Editing a nanobody against Thermotoga maritima glucokinase

The target is glucokinase from Thermotoga maritima: MPKLKLIGVDLGGTTFSVGLVSEDGKILKKVTRDTLVENGKEDVIRRIAETILEVSDGEEAPYVGIGSPGSIDRENGIVRFSPNFPDWHNVPLTDELAKRTGKKVFLENDANAFVLGEKWFGAGRGHDHIVALTLGTGIGGGVVTHGYLLTGRDGIGAELGHVVVEPNGPMCNCGTRGCLEAVASATAIRRFLREGYKKYHSSLVYKLAGSPEKADAKHLFDAARQGDRFALMIRDRVVDALARAVAGYIHIFNPEIVIIGGGISRAGEILFGPLREKVVDYIMPSFVGTYEVVASPLVEDAGILGAASIIKERIGG

The starting nanobody, numbered sequentially along its chain, is: EVQLVESGGGLVQPGGSLRLSCAASGFTFRWYDMYWVRQAPGKGLEWVSEISIDSGETKYPDSVKGRFTISRDNAKNTLYLQMNSLRPEDTAVYYCAREYYDESSGEYTFDYRGQGTLVTVSS

Co-folded model of the target and the binder:
């Protein structure tokens, strides 16, 4: 029997991407479009459906997995609410896409899709107890325990980016202070660099970036590798925040593996070396040697692969 | 519940010295630039000193430069101000403050919470 191709849709507020994916996780074709939320939900749904059909033209791909930001009803394929789509209220996304494509469509939250992508295609393969974080504009998280996605009572569990790591620390967009997201996200790093310019304008970070407005995590870690003291100060704060959060996840979930993805994870050992060391400082001795902390191997493909993995999760394979 | 508790003030003659301390709790002290500010009787709040998180940069206004020295001990969550060659015009309530960035206004402000410590320089 021929192997079926998988279709993964990575839906974002600014762009969406559709990928044709082999059963072993190779992206065979990929198309990215502007989401154009301002044109209304019907236009967005139509354009996603058109792109699905474009990507799957001439292929046996009867299933679609879609990862979406926001609150979802995964059983009924409904997007209840998303800050990225202000006019979306209880949108029957999977039904609407099924009508337009003739395909069976599955929906999951984007952070949960990320941990599923790791389970099926990434560093989580062969593990039943996985914690995953994606360090991007925000911090998304997901948990697999006993081989199953942790969703909680209302389907909104595993908000790993919102554990408090700095009491009375930086304001988080969720309305609290000191969340992991407020310290260790790409947005948080950019904010620290903008705020720090008045006092630390001679830092190599700003020379590499050309201005404080352009300074980002890449410039931070490049400067840190060269021993820039301001860059190392911020890196140490990020590492400490991540270590405190990861130690908490280790204590709560007893995972086999902690997987860190997103753009910041490309920093390599300037981030992961100190992180692995610092985690040991925050865990009970009984947990030493029970876990690994690794970078996601999925990198820029994580969104599409996460979305495609929803299919494997729902139909077992 | 950010707490900043100042101590070390008192009465001293002109030319004398005092060392102020500030015990910090309720936040992660080592991640914040710290300040001393003062308020003389009948006057507004005046910046007195600033220190970076790694103690690598210290700053002073001309009115105290060369006489005052700010320092910090991140292991003890403590900020210090060594005040030498004190003058009557240094008489004020001294507060320690952490740097606070107000995201709604886009401005830095002084986040001071303690009662301060009174320094009186008088013959």
């Amino acid at each position: 029997m021929p192997k079926l191709k998988l279709i993964g849709v990575d839906l974002g507020g600014t762009t969406f991407s559709v990928g044709l994916v082999s059963e072993d996780g190779k992206i065979l074709k990929k198309v990215t479009r502007d989401t154009l939320v301002e044109n209304g939900k019907e236009d967005v749904i139509r354009r996603i459906a058109e792109t699905i059909l474009e990507v799957s033209d001439g292929e046996e791909a009867p299933y679609v997995g879609i990862g979406s930001p926001g609150s979802i009803d995964r059983e009924n394929g409904i997007v209840r609410f998303s800050p990225n789509f202000p006019d979306w209220h209880n949108v029957p996304l999977t039904d609407e896409l099924a009508k337009r494509t003739g395909k069976k469509v599955f929906l999951e939250n984007d952070a949960n899709a990320f941990v599923l992508g790791e389970k099926w295609f990434g560093a989580g393969r062969g593990h039943d107890h996985i914690v995953a974080l994606t360090l991007g504009t925000g911090i998304g998280g997901g948990v697999v325990t006993h081989g199953y996605l942790l969703t909680g009572r209302d389907g909104i569990g595993a908000e790993l980016g919102h554990v408090v790591v700095e009491p009375n620390g930086p304001m988080c967009n969720c309305g609290t202070r000191g969340c992991l997201e407020a310290v260790a996200s790409a947005t948080a790093i950019r904010r620290f660099l903008r705020e720090g310019y008045k006092k630390y304008h001679s830092s190599l970070v700003y020379k590499l970036a050309g201005s404080p407005e352009k300074a980002d995590a890449k410039h931070l870690f490049d400067a840190a590798r060269q021993g820039d003291r301001f860059a190392l100060m911020i890196r140490d704060r990020v590492v400490d925040a991540l270590a405190r959060a990861v130690a908490g996840y280790i204590h709560i979930f007893n995972p086999e593996i902690v997987i860190i993805g997103g753009g910041i994870s490309r920093a390599g050992e300037i981030l992961f070396g100190p992180l692995r060391e610092k985690v040991v400082d925050y865990i009970m001795p009984s947990f030493v040697g029970t876990y690994e902390v690794v970078a996601s191997p999925l990198v820029e493909d994580a969104g599409i692969l996460g979305a495609a993995s929803i299919i494997k999760e729902r139909i077992g394979g | 519940e950010v707490q900043l508790v100042e101590s070390g003030g008192g009465l001293v003659q002109p030319g004398g010295s005092l060392r102020l301390s500030c015990a910090a709790s309720g936040f992660t002290f080592r991640w914040y630039d710290m300040y001393w500010v003062r308020q003389a009787p009948g006057k507004g709040l005046e910046w007195v000193s600033e220190i970076s998180i790694d103690s690598g940069e210290t700053k002073y206004p001309d009115s105290v430069k060369g006489r005052f020295t700010i320092s910090r001990d991140n292991a003890k969550n403590t900020l210090y101000l060594q005040m030498n060659s004190l003058r009557p015009e240094d008489t004020a309530v001294y507060y320690c403050a952490r740097e606070y960035y107000d995201e709604s206004s886009g401005e830095y402000t002084f986040d001071y919470r303690g009662q301060g410590t009174l320094v009186t320089v008088s013959s």

Every structure and binding effect here comes from computation, not measurement.

The first design edits the binder from W to E at position 31 in CDR1 and D to I at position 54 in CDR2. W31 rests against target D236, R237 and D240, while D54 forms a salt bridge with target R229 and touches M233. Do these edits compromise predicted binding?

Result: Yes, severely. No reliable pose emerges. Losing a broad aromatic surface, a charge pair or both is the likely cause. The starting nanobody remains the incumbent, the best design so far.

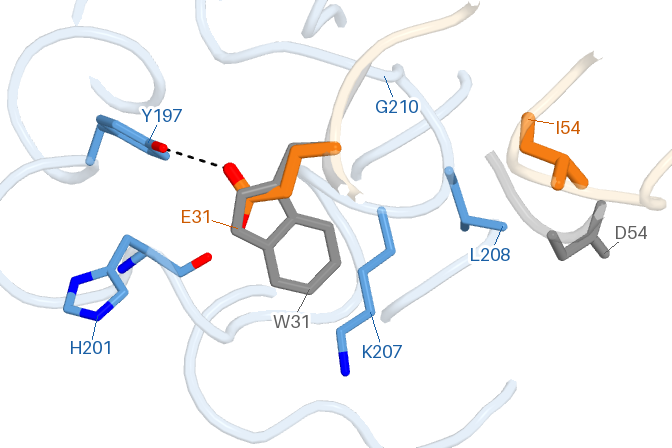
Edits W to E at 31 and D to I at 54, with the old binder overlaid on the new pose, old side chains gray, new ones orange and target Y197, H201, K207 and L208 blue. In every panel, a dashed line is a polar contact in that particular model; a bond that most other predictions lack is treated as absent in the text.

The next design changes E to Y at position 57, K to E at position 59 and Y to D at position 100. Of the old residues, only E57 reaches the target, grazing K199. Would you expect this to help the binder engage?

Result: Yes, it is predicted to help slightly, and this becomes the incumbent. Binder Y57 lies against target K199, E59 and D100 make no lasting contact, and binder R30 gains a salt bridge with target D240, although binder R98 nears the like-charged target R177. A ring against lysine's hydrocarbon stem may help, but no edit is isolated.

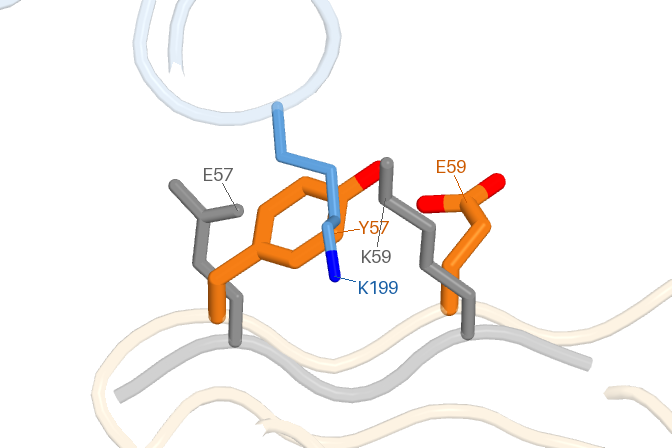
Edits E to Y at 57 and K to E at 59, with target K199.

Now take E to Y at position 59 and P to A at framework position 61, where neither old residue holds a target contact. Does this design lose or gain predicted affinity?

Result: Neither, so the incumbent stays. Binder Y59 brushes target K199, while binder Y57 loses its packing there.

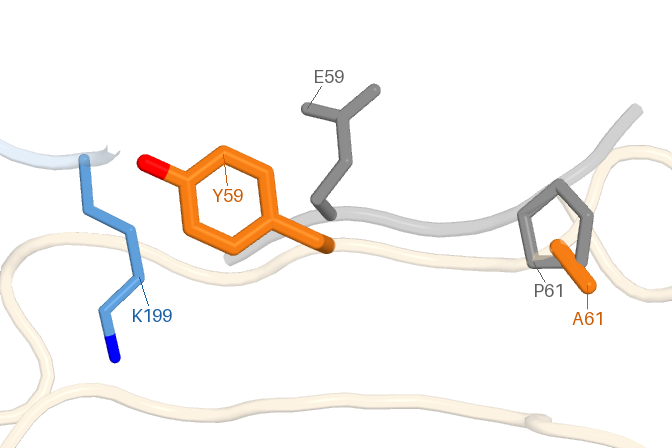
Edits E to Y at 59 and P to A at 61, with target K199.

In CDR1, F27 skims target P167 and N168, and Y32 hydrogen-bonds to target R237. Is F to V at position 27, with Y to R at position 32, harmful or helpful to the complex?

Result: Very harmful in the prediction, and both edits are dropped. There is no dependable pose. Arginine may repel target R237, and the smaller valine may undermine the loop's shape.

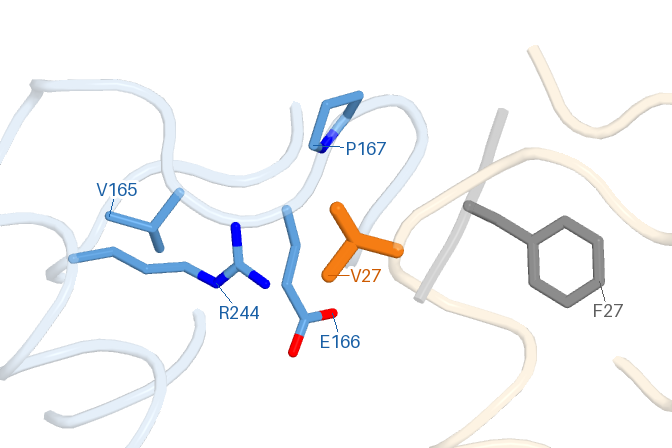
Edit F to V at 27, old binder overlaid on the new pose, with target V165, E166, P167 and R244.

Consider S to E at position 55, E to K at position 59 and Y to W at position 101. Only Y101 has a steady partner, target E195. What is your verdict: a help, a hindrance or neither?

Result: Neither, as modelled, and the incumbent stands. Binder W101 touches target E195 and K198, but binder R30 loses its bridge to target D240, perhaps offsetting the added surface.

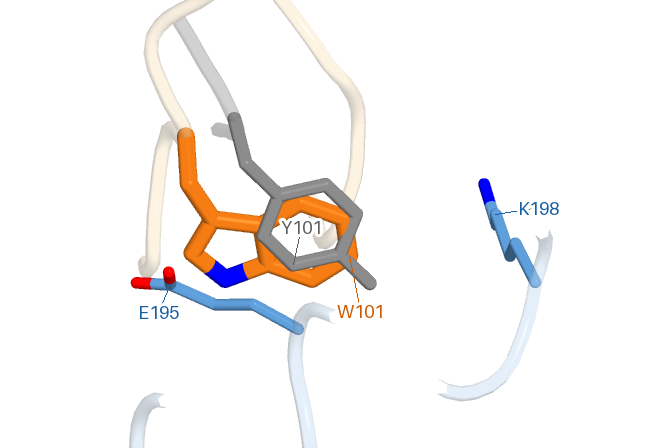
Edit Y to W at 101, with target E195 and K198.

Binder T28 just reaches target E166 and P167, and binder Y112 grazes target R177. Do T to I at position 28 and Y to H at position 112 compromise binding?

Result: No, they are a predicted improvement, and both carry forward. I28 settles against target E166 and P167, H112 has no stable contact, and binder W31 loses its contact with E166. Nonpolar packing on the proline is a plausible reason, though the edits are not tested separately.

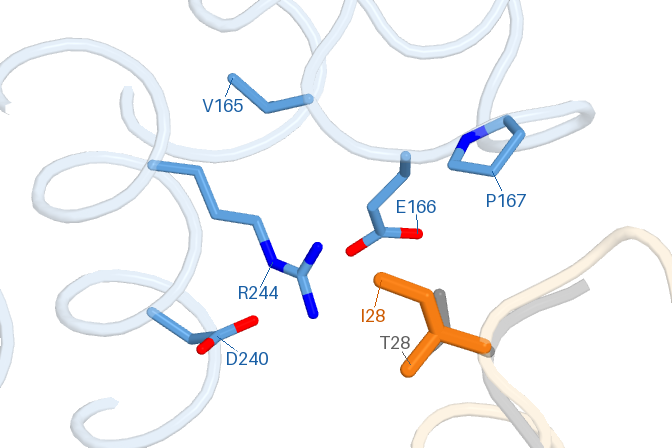
Edit T to I at 28, with target V165, E166, P167, D240 and R244.

Binder Y57 leans on target K199, while H112 has no partner. Would you expect Y to H at position 57 and H to Y at position 112 to aid engagement?

Result: No, modelled engagement seems unaffected, and neither is kept. H57 meets target Y200, Y112 skims target R177, and binder E50 loses its salt bridge with target K199. The trade appears about even.

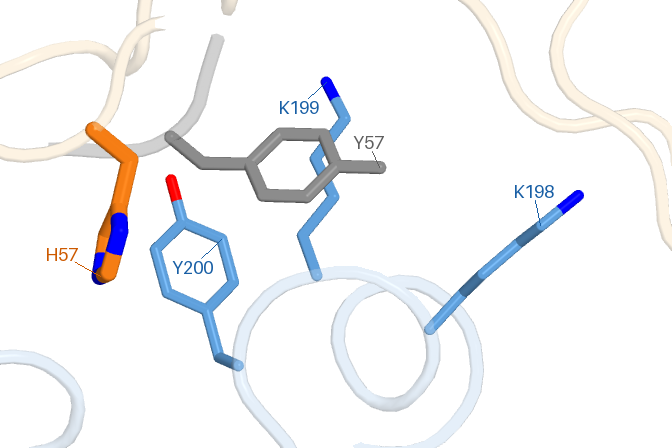
Edit Y to H at 57, with target K198, K199 and Y200.

In CDR3, D100 makes no steady target contact. Does D to E at position 100 lose or gain affinity?

Result: Neither gain nor loss is predicted, so D100 stays. The longer side chain forms a salt bridge with target R177, but the bridge from binder E50 to target K199 disappears, possibly cancelling the benefit.

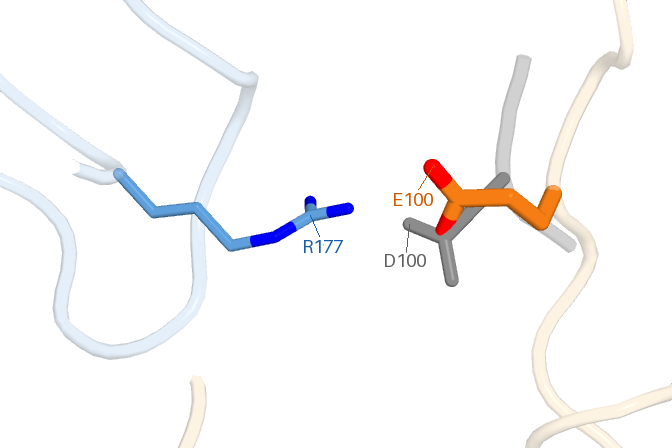
Edit D to E at 100, with target R177.

Now pair D to E at position 100 with Y to W at position 57, replacing the ring that rests on target K199. Is this harmful or helpful?

Result: It computes as roughly neutral and is set aside. W57 only brushes target K199 and R229, as E100 does target R177. New hydrogen bonds from binder W31 and G56 bring no evident advantage, perhaps because binder E103 also approaches the like-charged target E195.

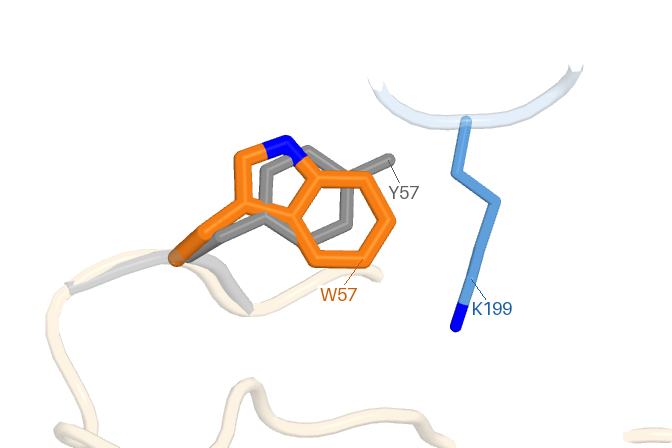
Edit Y to W at 57, old binder overlaid on the new pose, with target K199.

In CDR2, I53 sits against target M233. Is I to L at position 53 a help, a hindrance or neither?

Result: Neither, really, by prediction, and I53 remains. Leucine keeps the contact, suggesting that this spot accepts more than one nonpolar shape.

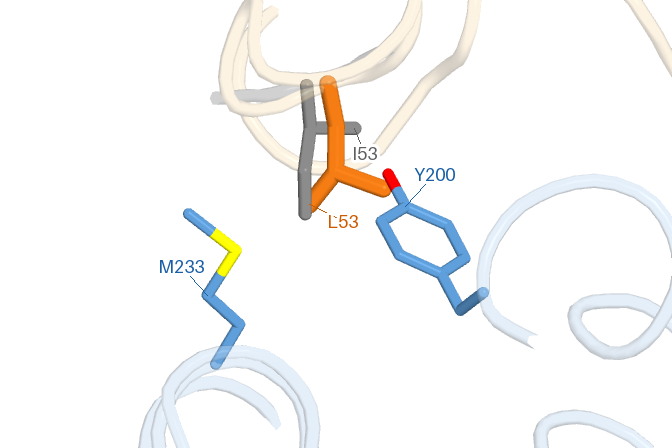
Edit I to L at 53, with target Y200 and M233.

Another design changes I to H at position 53, beside target M233, with E to K at position 59 and H to Y at position 112, both currently out of contact. Does it compromise binding?

Result: Yes, predicted binding is far worse, and the incumbent holds. H53 touches target Y200 and M233, K59 has no partner, and Y112 grazes target R177. The latter two edits also occur in neutral designs, so suspicion falls on placing polar histidine against a hydrophobic patch.

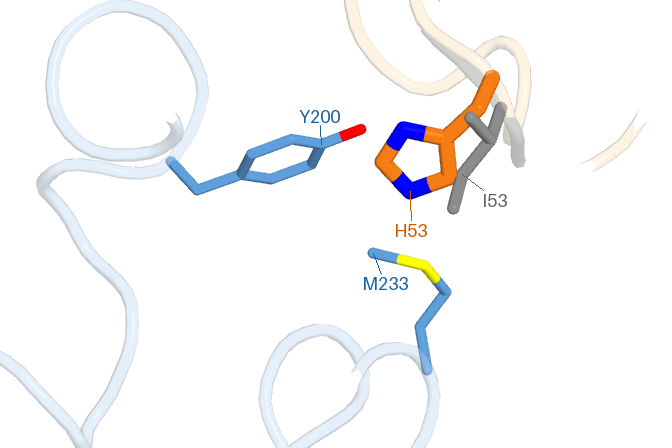
Edit I to H at 53, with target Y200 and M233.

Try I to M at position 53, D to E at position 100, S to E at position 104, S to T at position 105 and H to V at position 112. Only I53 has a steady contact, with target M233. Would you expect this set to help?

Result: Yes, it is expected to help, and it becomes the incumbent. M53 stays against target M233, E100 skims target R177, and the other three have no lasting partner. Flexible methionine may fit better, but the contacts do not explain the gain, and no single edit can claim it.

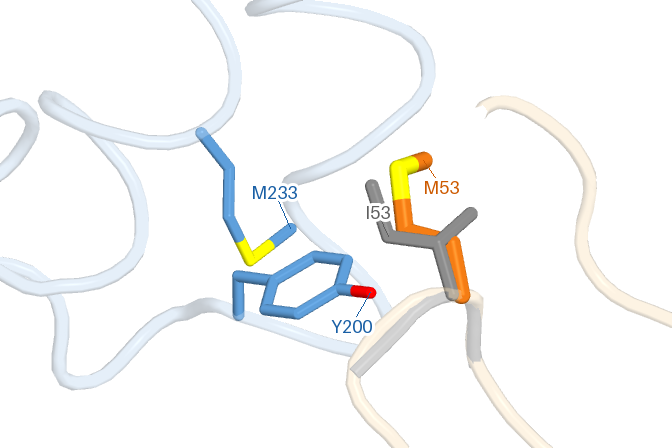
Edit I to M at 53, with target Y200 and M233.

Binder E103 forms a salt bridge with target R191 but lies near the negative target E195. Does E to Q at position 103 lose or gain affinity?

Result: Computed affinity is about the same, so E103 stays. Q103 shifts to target M171, and binder E100 pairs with target R177. Removing the charge probably gives up an attraction along with a repulsion.

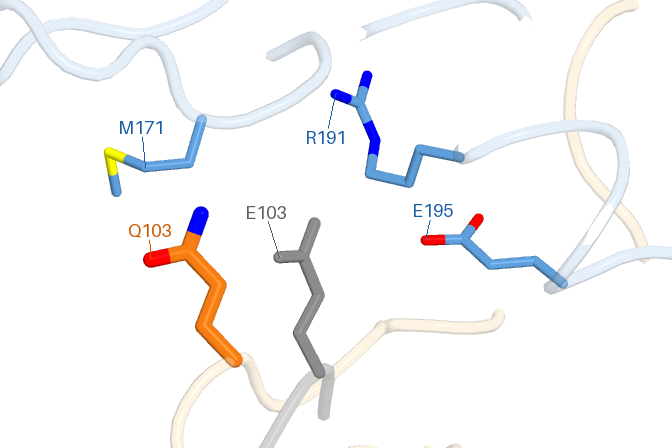
Edit E to Q at 103, with target M171, R191 and E195.

Binder F27 lightly touches target P167 and N168. Is F to L at position 27 harmful or helpful to the complex?

Result: Neither in the prediction, and F27 is retained. L27 grazes only P167. Binder W31 and E107 gain polar contacts with target D240 and K198 respectively, while binder E103 loses packing against target R191. Position 27 apparently does not require a ring.

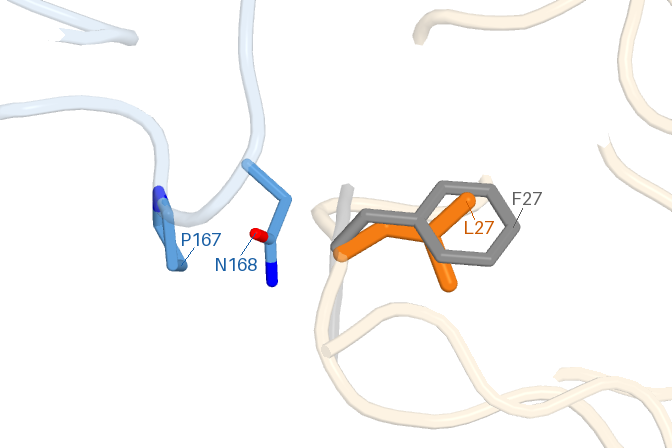
Edit F to L at 27, with target P167 and N168.

The best design overall, predicted to bind far better than the start, carries I28, M53, Y57, E59, E100, E104, T105 and V112: EVQLVESGGGLVQPGGSLRLSCAASGFIFRWYDMYWVRQAPGKGLEWVSEISMDSGYTEYPDSVKGRFTISRDNAKNTLYLQMNSLRPEDTAVYYCAREEYDEETGEYTFDVRGQGTLVTVSS

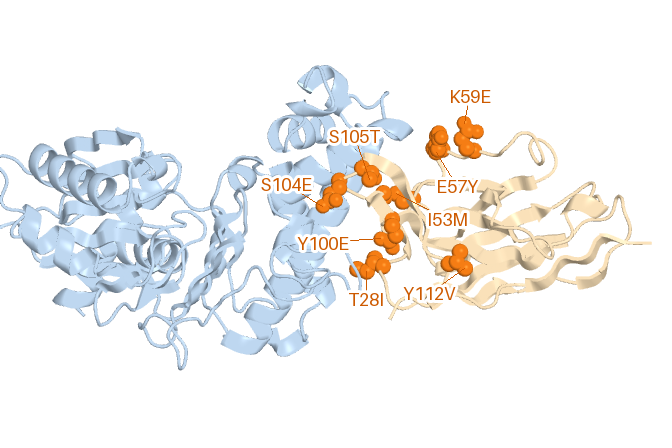
The final complex, with the target pale blue, the binder pale orange and side chains that differ from the start as orange spheres.

The predictions favor nonpolar side chains at two binder sites: isoleucine at 28, against target E166 and P167, and methionine, isoleucine or leucine at 53, against target M233. They also favor keeping binder W31 on the target helix bearing D236, R237 and D240, with binder Y32 alongside and acidic D54 facing target R229. In the best model, binder D33, E50 and E99 surround target K199 with negative charge, though none of them is ever edited, and Y57 adds a ring.

Avoid the combinations with large predicted losses: binder E31 with I54, V27 with R32, and the set containing H53. Larger rings at 57 or 101, or a salt bridge gained as another is lost, bring no predicted advantage in these designs.